# Side-chain recognition between a minibinder and a Marinitoga DUF1819 protein

Target, a DUF1819 family protein from Marinitoga: MKYATLSGDRSLLKEVDIVINLLNQEYSLEKIKEKVFEENIFQYNSTSSTKRVFAALKKRLNYIDKELVQIFISASYDTKRAINLYLIMKSNKLMFDFMFEIIREKYLYKNFKLNDFEINKFFEEKKIQIPEISNWSKKTIKRTILEIKKILYDSGILKNKKTMEIQYILIDDSFKRYIISKSDEVFLESMGVSFK

Starting minibinder, 88 residues: DDDDDDFDDWDNYDKLFDKPHPEVDTPESVAQHFDLLDRIEKVSATNPKLGRAQLLFDIFLHAKTAEEQQAAYRQASALLAEIEREEA

This is the structural model for those sequences.
């Protein structure tokens, strides 16, 4: 797992849904690339947006197997959001660290308010500990914080973007069983989901 | 700069995310995008230079001028060539 910026890593649930449906139809990655860039199936006005979004999705694709495709297609909307968050955490070490170190503890101690001091402290510590992050500009960090908050809201973890209130999410049993079968229970824990 | 308002305003972020940048939105940049993406994917997960290559790719993806974009591409491509020789 790699430390990287969240470039183009808004939730992208719509785009993930499109790509998973193409995978279910047995389209090759090469054909999917053609649809994204030549047919503009994500419907962006800017090639720069399409490039950023596809780079993010390509990382998530590495963690989408045939079983997960089937679970996603039949999943509730809340579960699709959780699957997408799982893929983001699998593909981005910084997002996983934030979920495990900050969000998981919010659920454990039932402290359902996320505040800017905690977020800033998290990044100050990561800049010291992680060589890849130590060289990030102030602007890169601010953009990354905004992207994390947006992901949390779009995934259902944040109830309200202004108050930064954390809430429980509901997911389908089929996704819970999938995570357990992969020995990935830490991701359920990080999302505040009971798995017994 | 307007950093505080831009970073705290999700609606403003969404508007700016898809703003066209004709200087960098070229067919050549799409080919460069796939070149970097495919090469980064092949780098060993434990390679100490991987993080720098990913940062240069991020700079390429966010560049707003052709000069910035092409400088990032050249630097990323050169670093990846070095990695590829070492891992061969």
């Amino acid at each position: 797992m790699k430390y990287a910026t969240l470039s183009g890593d808004r939730s992208l649930l719509k785009e993930v849904d499109i790509v998973i449906n193409l995978l279910n139809q047995e389209y090759s990655l090469e054909k999917i690339k053609e649809k994204v860039f030549e047919e503009n199936i994500f419907q962006y006005n800017s090639t720069s947006s399409t490039k950023r979004v596809f780079a993010a999705l390509k990382k998530r694709l590495n963690y989408i197997d045939k079983e997960l495709v089937q679970i996603f297609i039949s999943a509730s909307y809340d579960t699709k959001r959780a699957i997408n968050l799982y893929l983001i955490m699998k593909s981005n070490k910084l997002m996983f660290d934030f979920m495990f170190e900050i969000i998981r503890e919010k659920y454990l101690y039932k402290n359902f308010k996320l505040n800017d001091f905690e977020i800033n402290k998290f990044f100050e510590e990561k800049k010291i500990q992680i060589p890849e992050i130590s060289n990030w500009s102030k602007k890169t960090i601010k953009r990354t914080i905004l992207e994390i908050k947006k992901i949390l809201y779009d995934s259902g973890i944040l109830k309200n973007k202004k108050t930064m209130e954390i809430q429980y999410i509901l997911i389908d049993d089929s996704f819970k069983r999938y995570i357990i079968s992969k020995s990935d229970e830490v991701f359920l824990e990080s999302m505040g989901v009971s798995f017994k | 700069d307007d950093d505080d308002d831009d970073f705290d305003d999700w609606d403003n972020y969404d508007k700016l995310f898809d703003k066209p940048h004709p200087e960098v939105d070229t067919p050549e940049s799409v080919a460069q995008h796939f070149d970097l993406l495919d090469r980064i994917e092949k780098v060993s997960a434990t390679n100490p230079k991987l993080g720098r290559a990913q940062l240069l790719f991020d700079i390429f993806l966010h560049a707003k001028t052709a000069e910035e974009q092409q400088a990032a591409y050249r630097q990323a491509s050169a670093l990846l060539a070095e990695i590829e020789r070492e891992e061969a």

The site on the target was rich in lysine and arginine, whose side chains offer both charged tips and long stems for nonpolar packing. Binder helix 1 lay along target L146, K150 and R10, and the following loop passed target T47 and S48. Helix 2 covered a hydrophobic patch formed by target F37, F54 and A55, while helix 3 faced target S7, R52 and R143.

All structures and outcomes here were computed rather than measured, with the effect of each substitution inferred from a model's assessment of the predicted interface. Each design was made from the current lead and compared with it.

## Helices 1 and 3 around target S49 and R52

The first design combined D18N with H62W, and predicted affinity increased greatly. Binder D18 had hydrogen-bonded to target N45, S46 and S49, whereas asparagine only grazed that region. At position 62, tryptophan preserved histidine's hydrogen bond to target S7 and its packing against R52, and also reached R143. A broad indole ring suits arginine neighbors, which may explain the gain, although neither substitution was tested alone. Both were carried forward in the current lead.

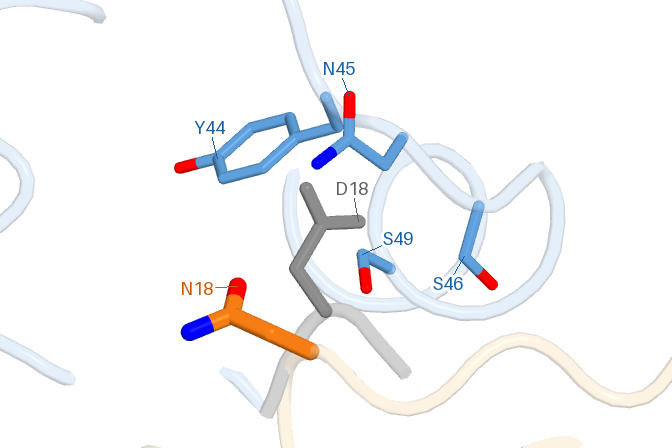
D18N beside target Y44, N45, S46 and S49, with the old side chain in gray, the new one in orange and target residues in blue. Here and below, any dashes link polar atoms that lie close in one sampled model; only those that persist from model to model count as bonds in the text.

L61I, in helix 3, gave a much poorer predicted binder. Leucine had rested against target K51 and R52. Isoleucine kept the packing and backbone hydrogen bond with R52 but lost K51, and nearby binder D58 and W62 lost interactions with target R143. The two side chains are isomers, so the likely cause was shape: isoleucine branches closer to the backbone and fills the space differently.

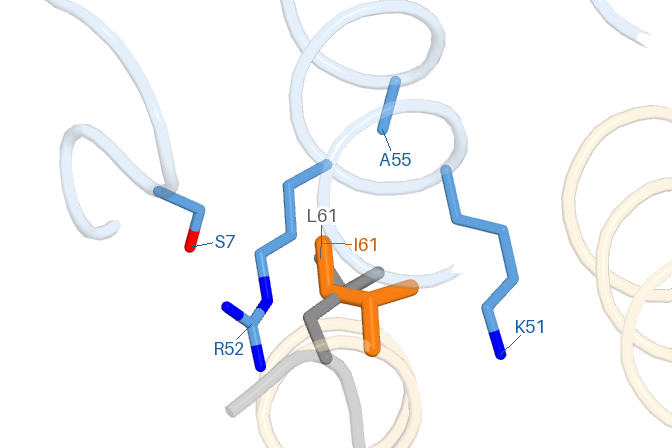
L61I with target S7, K51, R52 and A55.

The pair F7M and F17Q was strongly disfavored by the calculation. Binder F17, in helix 1, had nestled among target G8, R10, S49, R52 and V53. Glutamine retained only the backbone hydrogen bonds, which need no particular side chain. In the N-terminal loop, residue 7 exchanged its contact with target R143 for one with K161. Removing the well-surrounded ring at 17 was plausibly costly, but its share of the loss was not isolated.

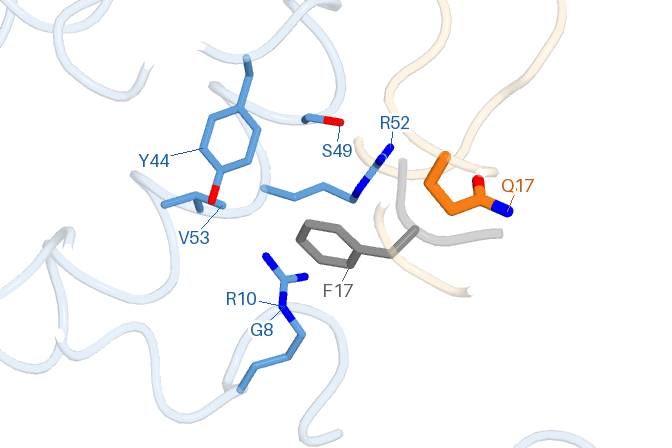
F17Q among target G8, R10, Y44, S49, R52 and V53.

## Helices 2 and 3 along target K51 to K59

With L37Y and L61A, predicted affinity decreased. Binder L37, in helix 2, had lain against target F54, A55 and K58. The longer, more polar tyrosine gave up F54 and extended to K59, hydrogen-bonding to its backbone. Alanine at 61 lost target K51, as isoleucine had. Each substitution thus removed some nonpolar packing, for which the new hydrogen bond apparently did not compensate.

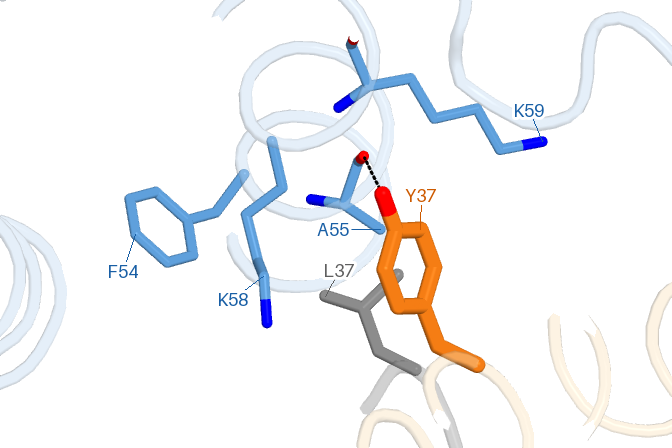
L37Y with target F54, A55, K58 and K59.

A design carrying D8Y and W62D was predicted to bind much worse. Loop residue 8 traded a salt bridge with target K142 for packing against R143 and L146. Position 62 made the opposite trade, gaining a salt bridge with target R52 while losing the hydrogen bond to S7 and the ring's contact with R52 and R143. Either exchange could have been responsible, but swapping the places of an acid and an aromatic ring did not preserve the fit to this basic surface.

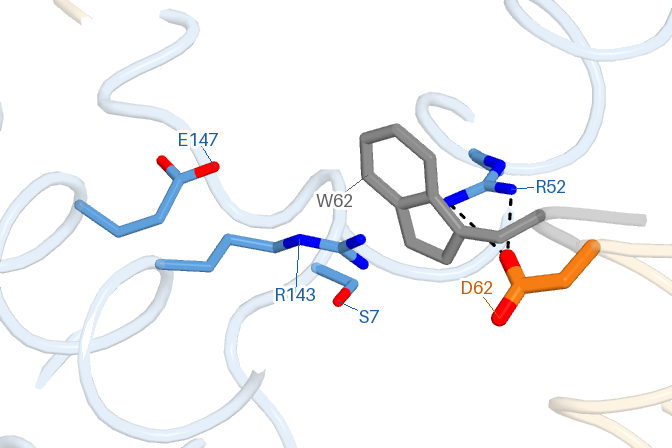
W62D with target S7, R52, R143 and E147.

## The flanks of helices 1 and 3

G51K, in helix 3, sharply decreased predicted affinity. Glycine and lysine alike made only glancing contact with target E132, so the local contacts did not explain the result. Elsewhere, binder Y13, F17 and H33 each lost an interaction, which may mean that the added bulk or positive charge shifted the whole binder.

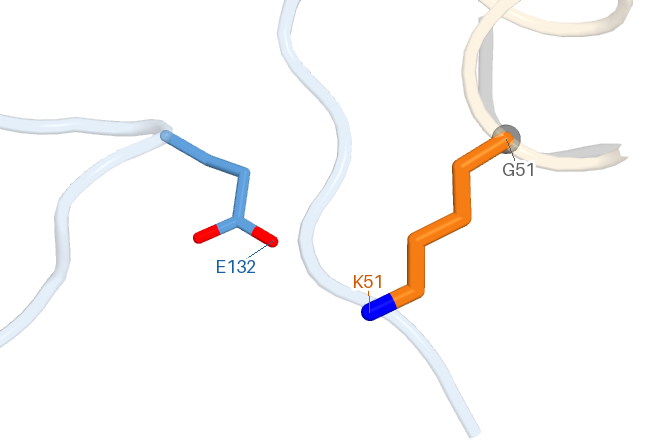
G51K near target E132, with the old binder superimposed on the new pose.

The calculation disfavored W10E in helix 1. Tryptophan had spread across target K149, K150, Y153 and K161. Glutamate formed salt bridges with K150 and K161 but no longer reached K149 or Y153. Exposed ion pairs compete with water, and here they seemed to be worth less than a large ring covering the lysine stems and the tyrosine.

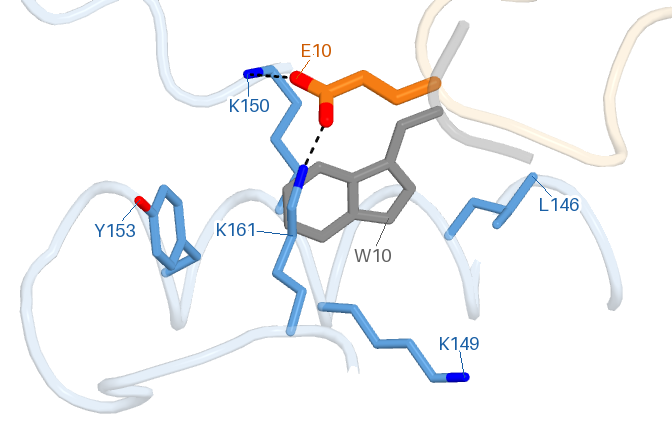
W10E with target L146, K149, K150, Y153 and K161.

Q54M, in helix 3, produced a better predicted binder. Both side chains sat against target A4, but methionine can meet that methyl group without stripping water from an amide, a possible source of the gain. Neighboring binder L55 also came into contact with target W136, and binder D14 regained a salt bridge with target R10. This design became the current lead.

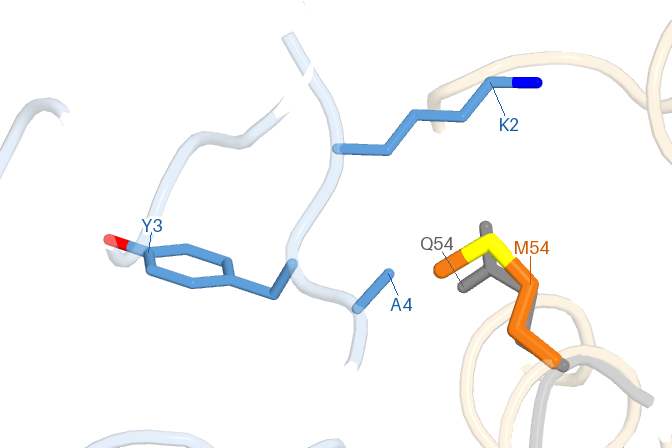
Q54M beside target K2, Y3 and A4.

## The N-terminal loop and the hydrophobic patch

Together, D5F and A81D were predicted to bind far worse. Binder D5 had only brushed target K139, whereas phenylalanine settled against L146. Along the same loop, binder D6 lost its salt bridge with target K142, and binder F7 lost contact with target K139. Position 81, in helix 4, had no lasting contact with the target in either form, so any effect there would probably have been indirect.

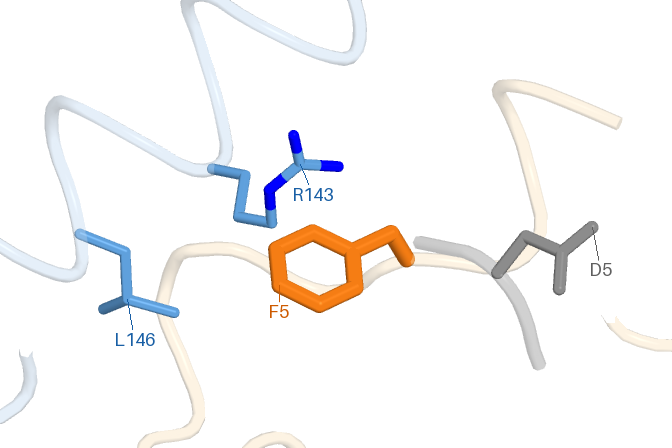
D5F with target R143 and L146, the old binder overlaid on the new pose.

H33F with I59K left predicted affinity essentially unchanged. In helix 2, phenylalanine kept histidine's contacts with target F37, K51 and F54 and added A55, at the price of a hydrogen bond to the K51 backbone. Binder residue 59 did not engage the target before or after. The substitutions may each have been neutral or may have offset one another, and the current lead was retained.

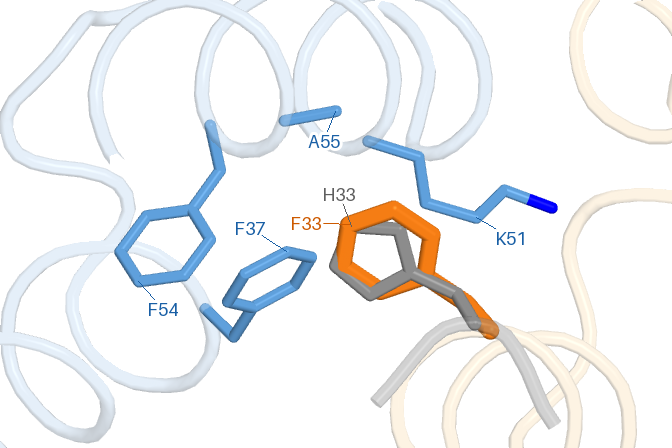
H33F against target F37, K51, F54 and A55.

D5F alone was strongly disfavored. The ring merely skimmed target K142 and L146, while binder D6 again lost its salt bridge and binder F7 again left target K139. A81D was therefore not needed for a large loss. Although it hardly met the target itself, aspartate at 5 may have helped to hold the acidic loop in place on a basic surface.

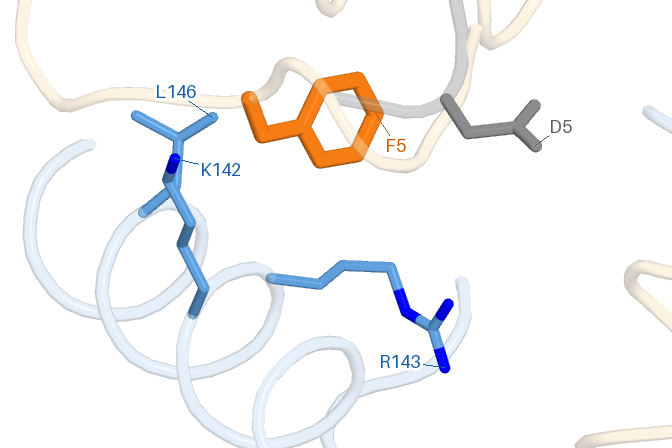
D5F near target K142, R143 and L146, with the old binder superimposed on the new pose.

When D5F was paired with A45P, predicted affinity decreased. Binder residue 45, in the loop after helix 2, remained at the fringe of target K2, and F5 made only marginal contact with target K139 and L146. The contacts did not show why the penalty was milder than for D5F alone. Every design with F5, however, lacked the salt bridge between binder D6 and target K142.

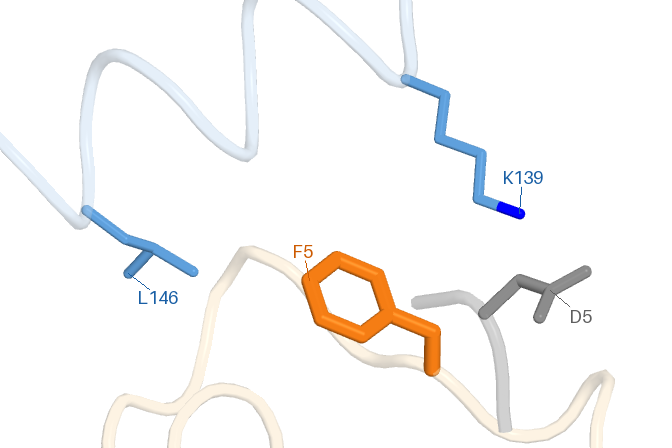
D5F with target K139 and L146.

The combination of L16I and H33F was favored by the calculation. Binder F33 again covered target F37, K51, F54 and A55, a largely nonpolar setting suited to a phenyl ring. Residue 16, in helix 1, only grazed target R52 as either leucine or isoleucine. Farther away, binder W10 regained target L146, and binder D25 added a hydrogen bond to target T47. Since H33F had made no net difference alongside I59K, and L16I was never tried alone, the credit belonged to the pair. Both entered the current lead.

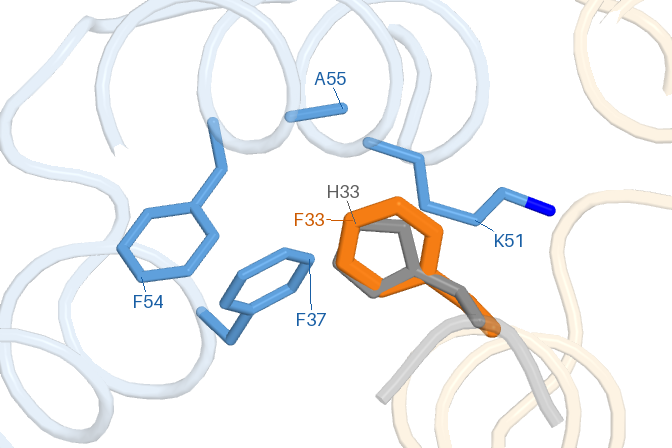
H33F and the surrounding target residues F37, K51, F54 and A55.

## Aromatic contacts and the binder's loops

Y13L with D25P made a far poorer predicted binder. Tyrosine in helix 1 had hydrogen-bonded to target E147 and lain against R10, and leucine did neither, though it still touched R143, L146 and E147. Binder D25, in the loop before helix 2, had hydrogen-bonded to target S46, T47 and S48, including the S48 backbone. A carboxylate is well suited to such a cluster of hydroxyl and amide donors. Proline has no equivalent group and made no persistent contact, so polar interactions were lost at both positions.

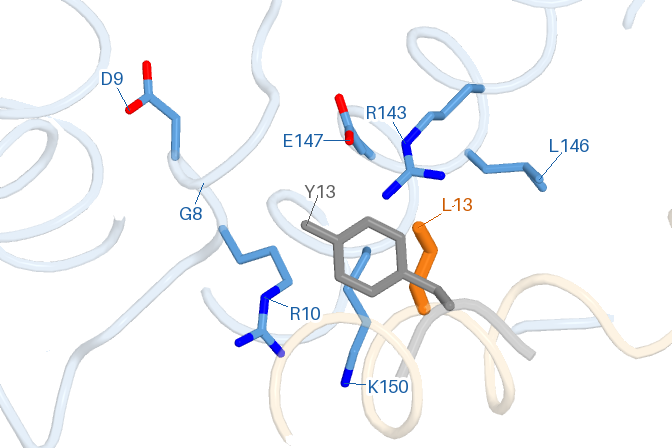
Y13L among target G8, D9, R10, R143, L146, E147 and K150.

The calculation was indifferent to S44D with A45P. Both positions lay in the loop between helices 2 and 3, without stable target contact before or after. Added negative charge apparently brought little at this distance from the interface, and the pair was not carried forward.

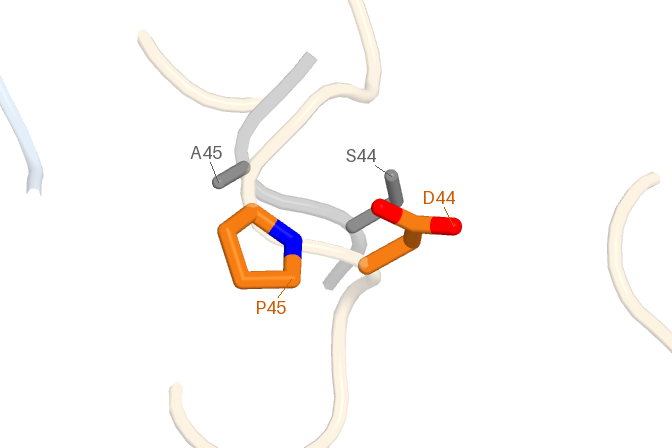
S44D and A45P, with no target residue close enough to be drawn.

Predicted affinity fell steeply with Y13F and F34L. Removing the hydroxyl at 13 abolished the hydrogen bond to target E147, and the ring also lost R143. In helix 2, binder F34 had spanned target K33, F37 and F54, whereas the smaller leucine reached only F37. Both substitutions would usually be called conservative, yet each removed a feature the interface was using. Their separate costs remained unknown.

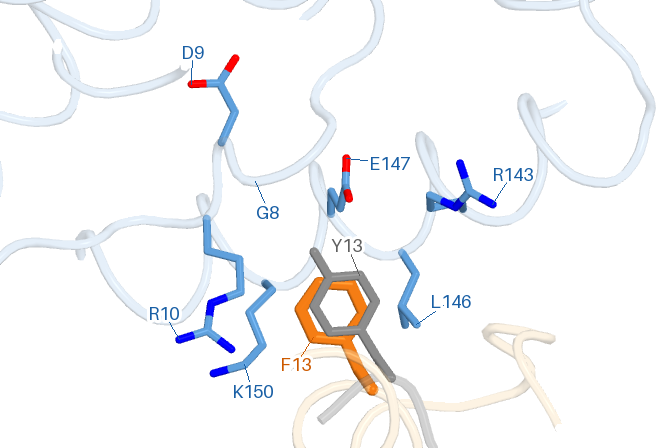
Y13F with target G8, D9, R10, R143, L146, E147 and K150.

F7M on its own was predicted to bind worse. Phenylalanine had lain across target K139, K142 and R143, while methionine moved to K161, as it had when paired with F17Q. Adjacent binder D8 lost its salt bridge with target K142. The flat ring probably anchored the loop where its aspartates could find partners, a role that the flexible methionine did not fill.

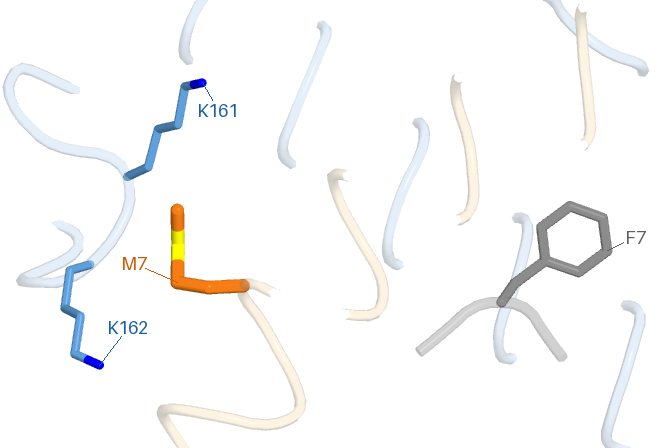
F7M near target K161 and K162, with the old binder overlaid on the new pose.

N18H together with D25T was heavily disfavored. Histidine at 18 lost even the light contacts of asparagine. Threonine at 25 touched target T47 but reproduced none of aspartate's hydrogen bonds. Binder E23 picked up hydrogen bonds to the backbone of target T47 and S48, evidently without making good the loss. As with D25P, the result suggested a need for the carboxylate at 25, although a second substitution was present in both cases.

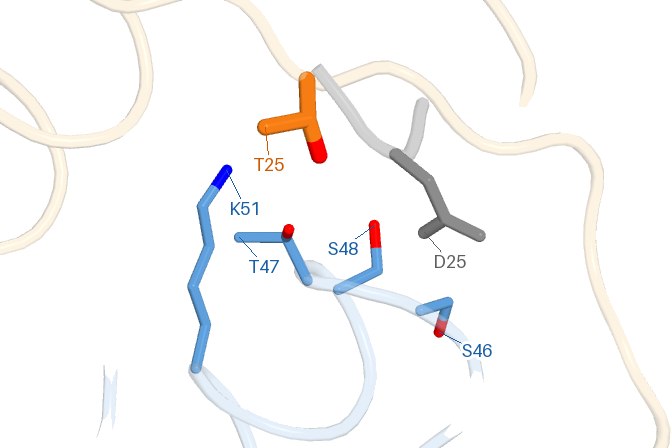
D25T beside target S46, T47, S48 and K51.

## The interface as a whole

The best design overall arose when L16I and H33F were added to D18N, H62W and Q54M. It was predicted to bind far better than the starting minibinder, and its interface was modelled with confidence.

Final sequence: DDDDDDFDDWDNYDKIFNKPHPEVDTPESVAQFFDLLDRIEKVSATNPKLGRAMLLFDIFLWAKTAEEQQAAYRQASALLAEIEREEA

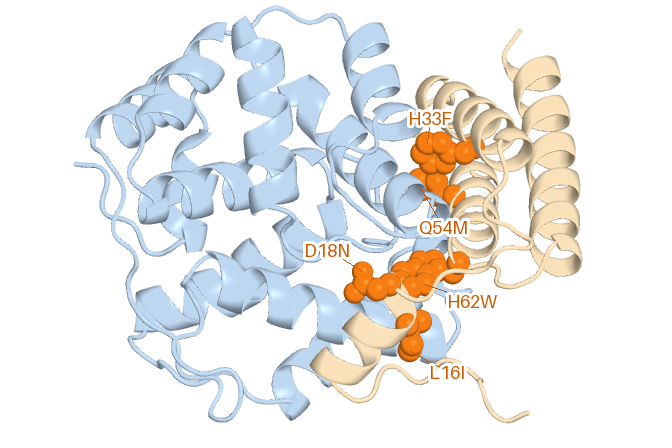
The whole final complex, with the target in pale blue, the binder in pale orange and the side chains that differ from the start as orange spheres.

Against this target, the predictions favored aromatic rings laid over lysine and arginine side chains. The direct evidence came from binder F7 and W10, while paired substitutions supported F17, W62 and Y13, whose hydroxyl was suited to target E147. The target's F37, F54 and A55 patch was covered in the best design by binder F33, F34 and L37. In helix 3, the calculation preferred methionine at 54 against target A4, and leucine at 61, where it reached both target K51 and R52.

The favored designs also kept acids at particular places: binder D25 at the target's S46 to S48 segment, D5, D6 and D8 in the loop passing target K142, and the untested D14, E41 and D58 in salt bridges. The predictions argued against exchanging a well-packed ring for a salt bridge, trimming the aromatic side chains, or introducing isoleucine at binder position 61, lysine at 51 or phenylalanine at 5. They favored a binder that covers the stems of the target's basic residues with rings and meets their charged tips with neighboring carboxylates.